An arginine projects from a helix at one end of the binding site, beside a patch of leucines and alanines, and offers a binder both a positive charge and a long flank to lie against. It belongs to the target, a MarR family transcriptional regulator from Micrococcaceae. All structures and binding effects here were computed, and none was tested by experiment.

Target sequence: MGTVAAAGHSQALEHTLTASRALLGLVARSLAGVSDAVTLPQFRVLVLLASRGPARMGDLARLLGVHQSSFSRTAERLETAGLLLREQSPGSRREVMVSATAQGLRIVEDVTQARRREIAQVLAGLSPAEQDKVAAGFELFALAAGEPSAAETLLLGI

Starting minibinder, 64 residues: VPFRFEPSPDGKFDEALYDEANAAFSRLFKMYAASTDPEEQNRVLDGLEEALGGIAYLEELARQ

A model of the two together, with the target as the first chain:
């Protein structure tokens, strides 16, 4: 079916494209406040640890979808900055457990709060009825895209 | 475009390229947050999309 003229689907596509650029800008603004303390890869590691708690080095690299060497370098930089703690597992000399420090968790909290404020500012320009429409639309899109809830996982890192 | 991602000719994961894309993303989001010019903001967003696309491409290679 070559009908881009199916008006409902075309509007959803076009509005989603516009919204995706607005969301990227919002994410960029929320990260700016911590950009001197962490890089994006470092922040993504901290978000993962904030959501999962302590984890094995290998499991984190796999969950992030990154090469082990890149992850090890990122973890080393975070540890040097006092944002991550590495401890050897008692069951293996090659098993390393990592966790976020209180300072590392504060960085995640600061970005999360900045992002909430940015979203709230955008929503404040809408009537309550319009806010309900936005909520319904994003709920459907997130379910269709397979995105986890806000209480879960790596997507909060962006 | 403030940043363009060019994959390695051999199609393999390149750690230096990964670092470059992440550094570009970090630089560009600071530029976006500081800008008040809509045309500049749009050009910076193009660069942010390029950097994210490159990061995603390289992360997919790492999983293979």
């Amino acid at each position: 079916m070559g009908t881009v003229a199916a008006a409902g689907h075309s509007q959803a596509l076009e509005h989603t494209l516009t919204a995706s650029r607005a969301l990227l800008g919002l994410v960029a603004r929320s990260l700016a406040g911590v950009s001197d303390a962490v890089t994006l890869p470092q922040f993504r590691v901290l978000v993962l640890l904030a959501s999962r708690g302590p984890a094995r080095m290998g499991d984190l690299a796999r969950l992030l979808g990154v090469h082990q060497s890149s992850f090890s370098r990122t973890a080393e930089r975070l540890e040097t900055a006092g944002l991550l703690l590495r401890e050897q597992s008692p069951g293996s000399r090659r098993e390393v457990m990592v966790s976020a420090t209180a300072q590392g968790l504060r960085i995640v909290e600061d970005v999360t709060q900045a992002r909430r404020r940015e979203i709230a500012q955008v929503l404040a320009g809408l009537s309550p009825a319009e806010q309900d429409k936005v909520a319904a639309g994003f709920e459907l899109f997130a379910l269709a895209a397979g995105e986890p809830s806000a209480a879960e996982t790596l997507l909060l890192g962006i | 475009v403030p940043f363009r991602f060019e994959p390695s000719p051999d199609g393999k994961f390149d750690e230096a390229l990964y670092d470059e894309a992440n550094a570009a993303f970090s630089r560009l989001f600071k530029m976006y947050a500081a800008s008040t010019d809509p045309e500049e903001q749009n050009r910076v967003l193009d660069g942010l999309e390029e950097a994210l696309g490159g990061i995603a491409y390289l992360e997919e290679l790492a999983r293979q």

In the starting model that arginine, Arg21, met Asn42, Leu45, Asp46 and Glu49 of the binder's second helix. The first helix laid Phe25, Phe29 and Tyr32 across the target's nonpolar patch, while its Glu15 and Asp19 paired with target Arg73. Each variant was made from the best design so far, called the parent, and compared with it.

## Variant 1: E49R, E59P

Following E49R and E59P, the target was predicted to be bound worse than by the parent. The binder's glutamates had formed salt bridges with target Arg21 and Arg44, respectively. The variant could not be placed reliably, but charge reversal beside Arg21 and a proline in the second helix were both plausible costs.

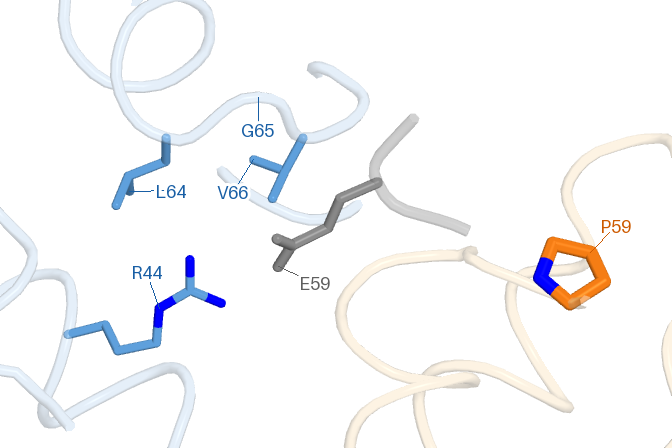
E59P overlaid on the parent's pose near target Arg44 and Val66, with the old side chain gray, the new one orange and target residues blue. The close-ups each come from a single predicted structure, whose polar contacts are dashed; a bond that most other predictions lack is treated as absent in the text.

## Variant 2: L45E, E59Y, R63L

Think of L45E, E59Y and R63L as a predicted downgrade to binding. Binder Leu45 had rested on target Arg21 and Leu24, Glu59 had paired with target Arg44, and Arg63 had touched target Gly65. No clear pose emerged; putting charge into a nonpolar contact and removing an acid may both have hurt.

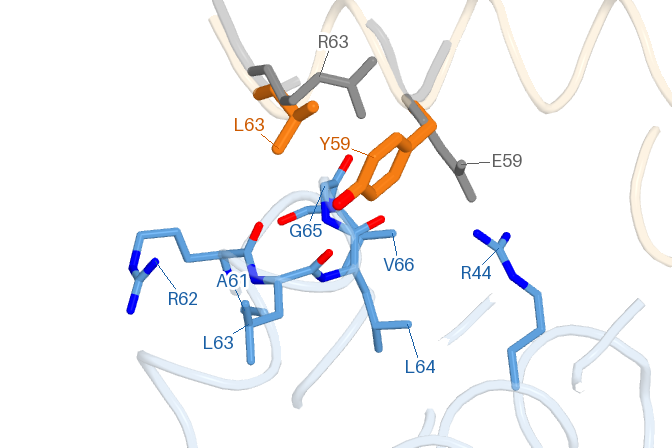
E59Y and R63L overlaid on the parent's pose near target Arg44, Gly65 and Val66.

## Variant 3: F5P, F29V

Due to F5P and F29V, the modelled interaction was greatly reinforced, and this became the parent. Binder position 5, in a loop, had no lasting contact before or after. Binder Val29 kept the phenylalanine's contacts with target Ala28 and Leu31 and exchanged Ser35 for Ala32.

The binder also shifted. Its Tyr18 reached target Pro41, Phe25 reached target Leu31 and Asp19 paired with target Arg77, while Phe13 left target His67 and Glu15 lost its hydrogen bond to target Ser69. A smaller side chain may have let the helices settle together, although the proline's share could not be separated.

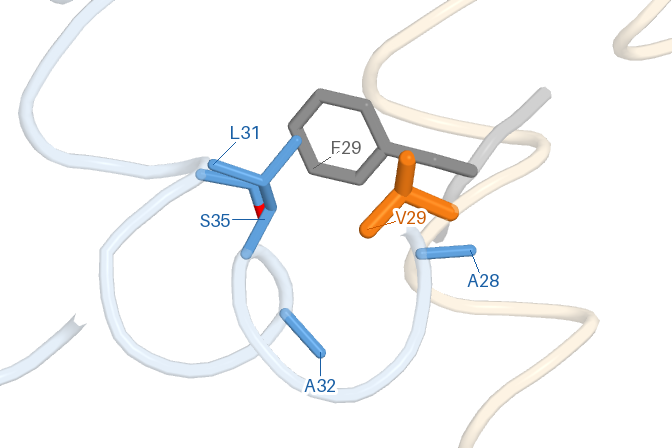
F29V beside target Ala28, Leu31, Ala32 and Ser35.

## Variant 4: E6R, Y18W, Q41L

Applied to the parent, E6R, Y18W and Q41L favored predicted binding, and all were carried forward. Binder Trp18 kept the tyrosine's contact with target Pro41 and extended to Val66, as a broader ring might. Binder Leu41 grazed target Arg29, where the glutamine had made no stable contact, and position 6 stayed out of the interface. The added nonpolar contact perhaps outweighed the loss of binder Asp19's salt bridge to target Arg77 and a hydrogen bond from binder Arg63 to the backbone of target Gly65.

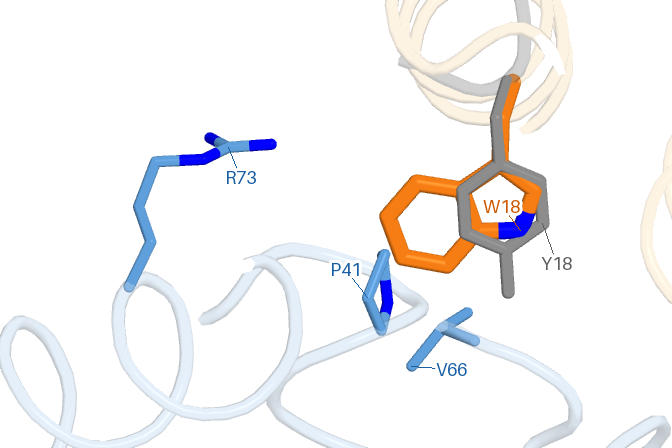
Y18W near target Pro41, Val66 and Arg73, with the old binder overlaid on the new pose.

## Variant 5: Y32Q, L45I, A62E

With Y32Q, L45I and A62E, predicted engagement with the target faded sharply. Binder Tyr32 had covered target Gly25, Ala28 and Arg29, Leu45 had lain against target Arg21 and Leu24, and Ala62 against target Val66. Each change could have disturbed close packing, but without a dependable pose none could be singled out.

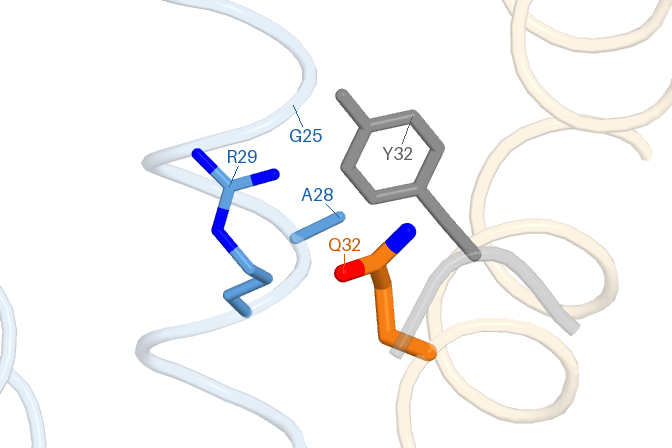
Y32Q beside target Gly25, Ala28 and Arg29.

## Variant 6: W18Y, V29Y

Following W18Y and V29Y, the target was expected to be bound far worse, and the binder's placement became uncertain. Binder Trp18 had contacted target Pro41 and Val66, but tyrosine there had supported a defined pose earlier. That cast suspicion on binder Tyr29, probably too bulky and polar for the valine's place against target Ala28, Leu31 and Ala32.

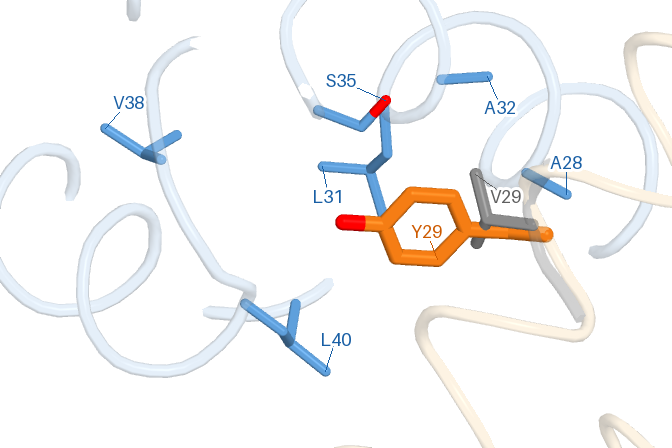
V29Y among target Ala28, Leu31, Ala32 and Leu40.

## Variant 7: E15R, L52Q, E59R

E15R, L52Q and E59R amounted to a large downgrade in computed binding. Binder Glu15 and Glu59 had paired with target Arg73 and Arg44; the new arginines faced those same positive charges, presumably with repulsion. Binder position 52 traded target Leu155 for Ile158. New hydrogen bonds, including one from binder Arg59 to the backbone of target Ile158, evidently did not compensate.

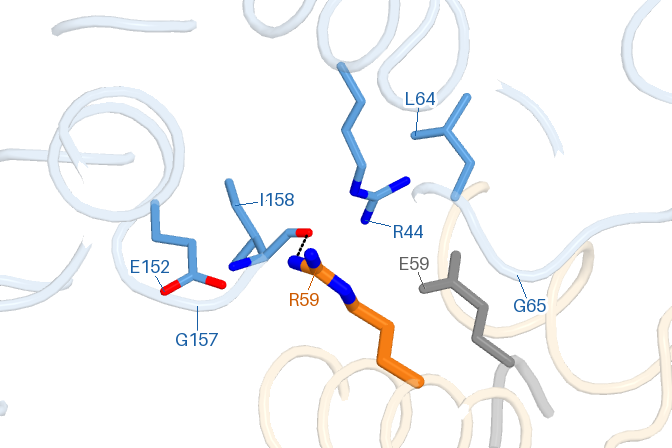
E59R near target Arg44, Glu152 and Ile158.

## Variant 8: Y32Q, E49D

Due to Y32Q and E49D, the predicted interaction was severely undermined, leaving no trustworthy pose. The binder again lost its ring over target Gly25, Ala28 and Arg29. Its Glu49 had paired with target Arg21 and touched Leu24, and aspartate, though equally charged, may have been too short to do both.

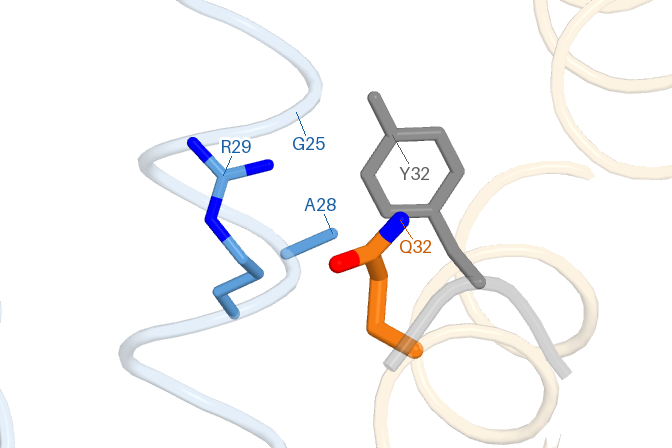
Y32Q facing target Gly25, Ala28 and Arg29.

## Variant 9: F25L, D46N

Applied to the parent, F25L and D46N strongly disfavored modelled binding. Binder Leu25 retained target Leu40 but no longer reached Leu31, and binder Asn46 offered target Arg21 a hydrogen bond in place of a salt bridge. Binder Glu49 also left target Leu24. These conservative changes seemed to thin both the nonpolar packing and the charge pairing.

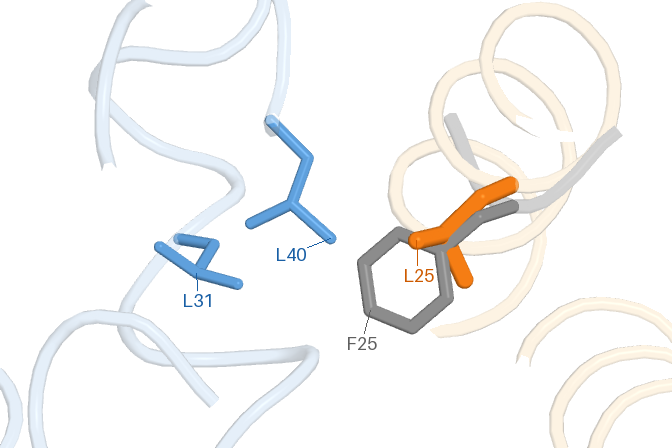
F25L beside target Leu31 and Leu40.

## Variant 10: N22T, L41V

The N22T and L41V variant's engagement was predicted to fade markedly. Binder Thr22 touched target Pro41 as the asparagine had, and Val41 gave up only a glancing contact with target Arg29. The contacts did not explain so large a loss, though both new residues are beta-branched, a shape that helices tend to accommodate poorly.

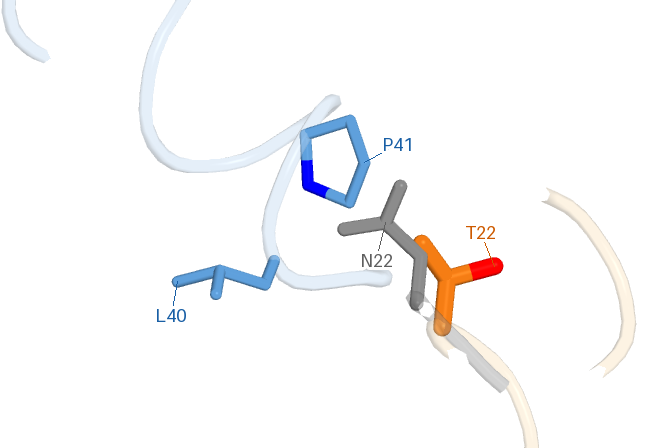
N22T beside target Leu40 and Pro41.

## Variant 11: P2L

Following P2L, the target was predicted to be bound better than by the parent, and the change was kept. Neither proline nor leucine at this binder loop position made persistent contact with the target, so the interface offered no explanation.

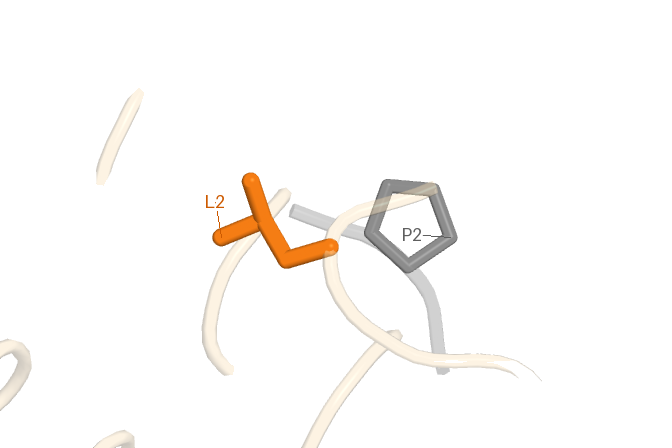
P2L, with no target residue close enough to be drawn.

## Variant 12: L48I, I55K, E59P

Think of L48I, I55K and E59P as a major downgrade to expected binding. Along the second helix, Leu48 had met target Leu24, Ile55 had brushed target Leu40 and Arg44, and Glu59 had paired with that arginine. The new pose was unresolved, but a lysine near Arg44 and a helix-breaking proline were reasonable suspects.

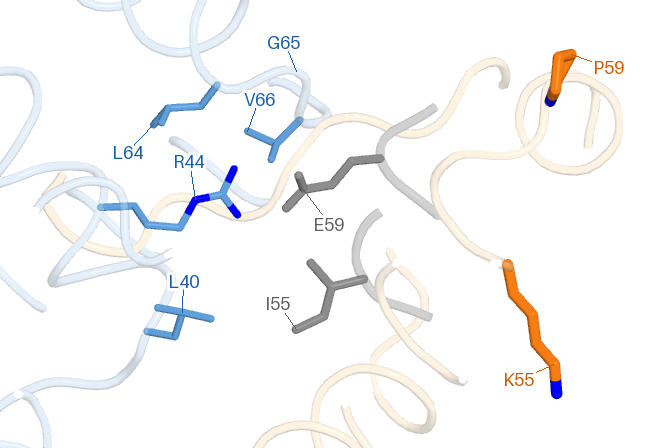
E59P and I55K overlaid on the parent's pose near target Leu40, Arg44 and Val66.

## Variant 13: V29I, Y32D

Due to V29I and Y32D, the computed interaction was badly undermined, with no reliable placement. Binder Val29 and Tyr32 had together covered the target helix from Gly25 to Ala32. Aspartate might have been expected to suit target Arg29, but it probably could not replace a flat ring over glycine and alanine. Isoleucine may also have crowded the valine's spot.

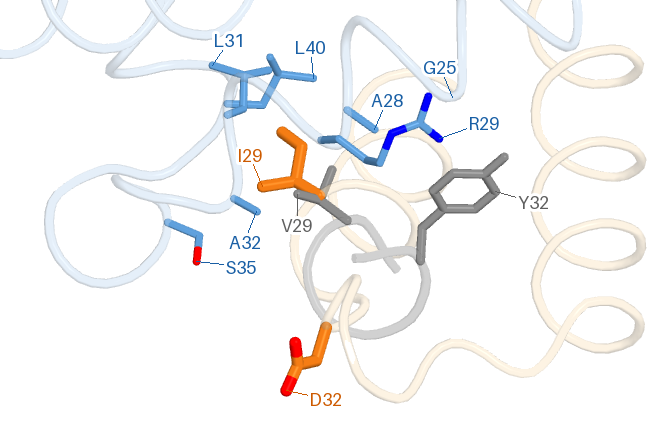
V29I and Y32D against target Gly25, Ala28, Arg29, Leu31 and Ala32.

## Variant 14: E59D, R63P

Applied to the parent, E59D and R63P favored predicted binding, and both were retained. Binder Asp59 gave up the salt bridge with target Arg44, stayed against Val66 and gained a backbone hydrogen bond to His67. Binder position 63 moved from target Gly65 onto His67, and binder Leu61 added its own backbone hydrogen bond to that histidine. The binder's tail had apparently reorganized around His67, perhaps steadied by the proline, enough to repay the lost salt bridge.

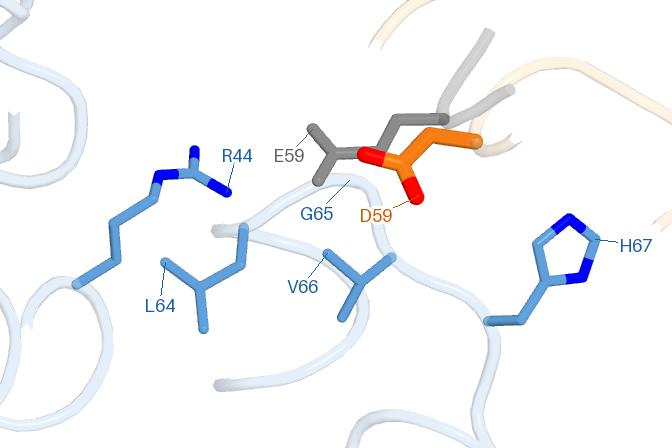
E59D near target Arg44, Val66 and His67.

## Variant 15: L48P, D59S

With L48P and D59S, modelled engagement faded steeply, and no convincing pose remained. Binder Leu48 had rested on target Leu24, and a proline in mid-helix likely spoiled both that contact and the helix. Serine could in principle keep binder Asp59's backbone bond to target His67, so its role was unclear.

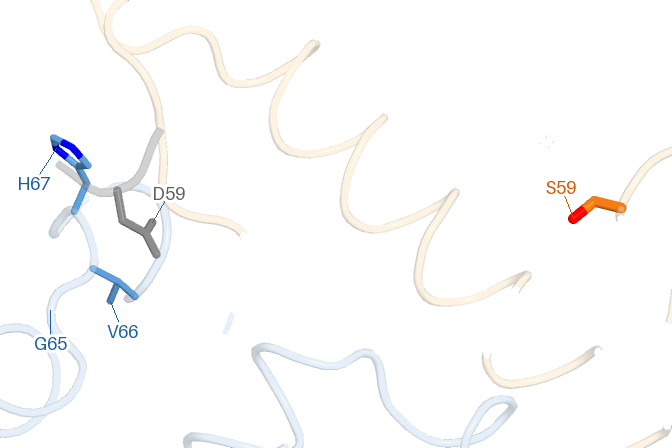
D59S overlaid on the parent's pose near target Gly65, Val66 and His67.

## Variant 16: E15M, A62M

Following E15M and A62M, the target was predicted to be bound far worse. Binder Glu15 had hydrogen-bonded to target Ser69 and Ser70 and paired with Arg73, whereas methionine merely lay against the arginine. Binder Met62 only skimmed target His67 and Ser70, and Asp59 lost its bond to target His67. Losing the glutamate's polar network was the likelier cause.

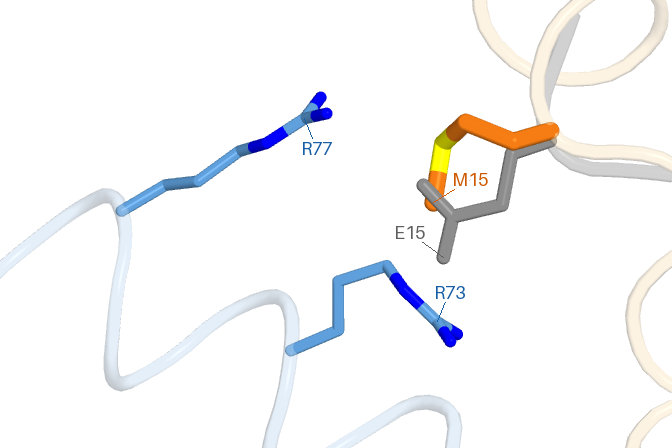
E15M near target Arg73 and Arg77, with the old binder overlaid on the new pose.

## Variant 17: F13Q

F13Q alone was a large downgrade to predicted binding. In this parent, Phe13 in the binder's loop again lay against target His67. The variant had no well-defined pose, which suggested that a flexible, polar glutamine could not stand in for an aromatic ring against the histidine.

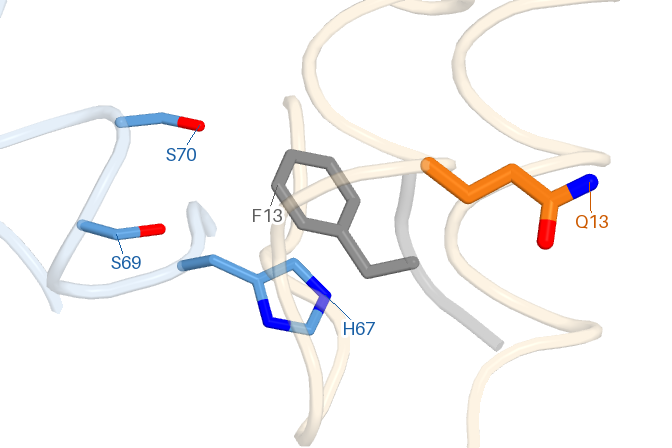
F13Q overlaid on the parent's pose near target His67, Ser69 and Ser70.

## Variant 18: K30E

Due to K30E, the modelled interaction was deeply undermined. Lys30 on the binder's first helix had touched target Ser35 and formed a salt bridge with Asp36. Although the variant could not be positioned with certainty, glutamate presumably turned that attraction into repulsion.

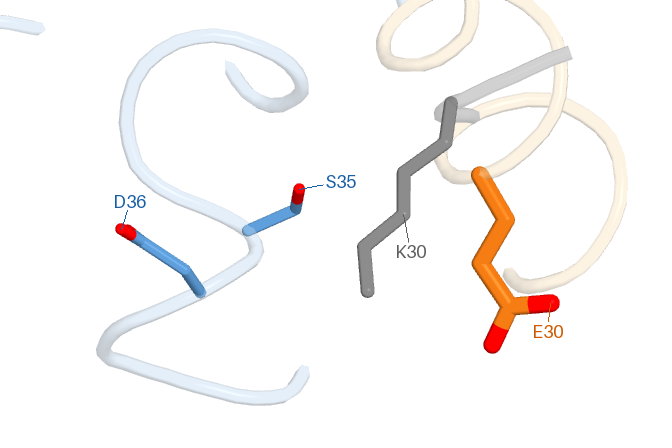
K30E beside target Ser35 and Asp36.

## Variant 19: L45Y, L61A

Applied to the parent, L45Y and L61A heavily disfavored computed binding and left the pose in doubt. Binder Leu61 had bonded to target His67 through its backbone, which alanine could also supply. The more probable trouble was a tyrosine too large for binder Leu45's place against target Arg21 and Leu24.

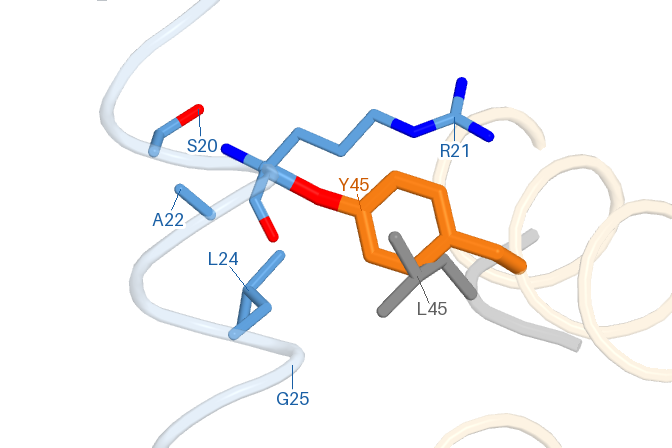
L45Y near target Arg21, Leu24 and Gly25.

## The best design and what the target wants

Variant 14 was the best overall, predicted to bind far better than the start. It carried P2L, F5P, E6R, Y18W, F29V, Q41L, E59D and R63P.

Final sequence: VLFRPRPSPDGKFDEALWDEANAAFSRLVKMYAASTDPEELNRVLDGLEEALGGIAYLDELAPQ

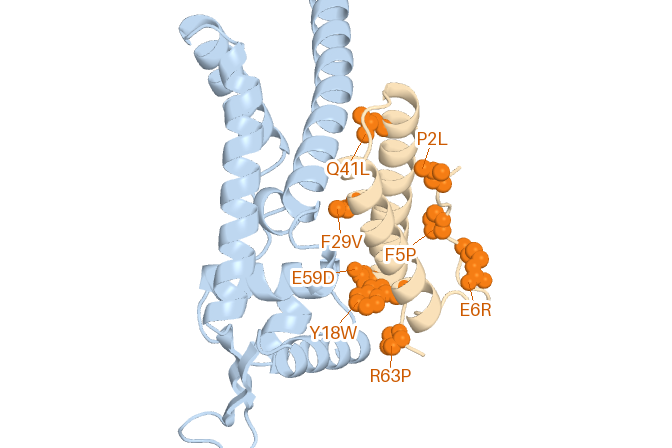
The whole final complex, with the target pale blue, the binder pale orange and side chains that differ from the start as orange spheres.

The predictions favored a nonpolar center with carefully matched sizes: a small valine at binder position 29, aromatic rings at 25 and 32, and leucines at 45 and 48, together covering target Leu24, Gly25, Ala28, Leu31, Ala32 and Leu40. Nearby, binder Trp18 lay on target Pro41.

Around that center they favored complementary charges, with binder Asp46 and Glu49 at target Arg21, Glu15 and Asp19 at target Arg73, and Lys30 at target Asp36. Target His67 was best served by binder Phe13 and Pro63 and by backbone hydrogen bonds from positions 59 and 61. Among these interface residues, only Phe13 and Lys30 were tested singly, so the other preferences were inferred from contacts and combined changes.

The models argued against placing like charges opposite the target's arginines or Asp36, replacing interface rings with smaller or polar side chains, adding bulk at binder positions 29 and 45, and putting proline within the second helix.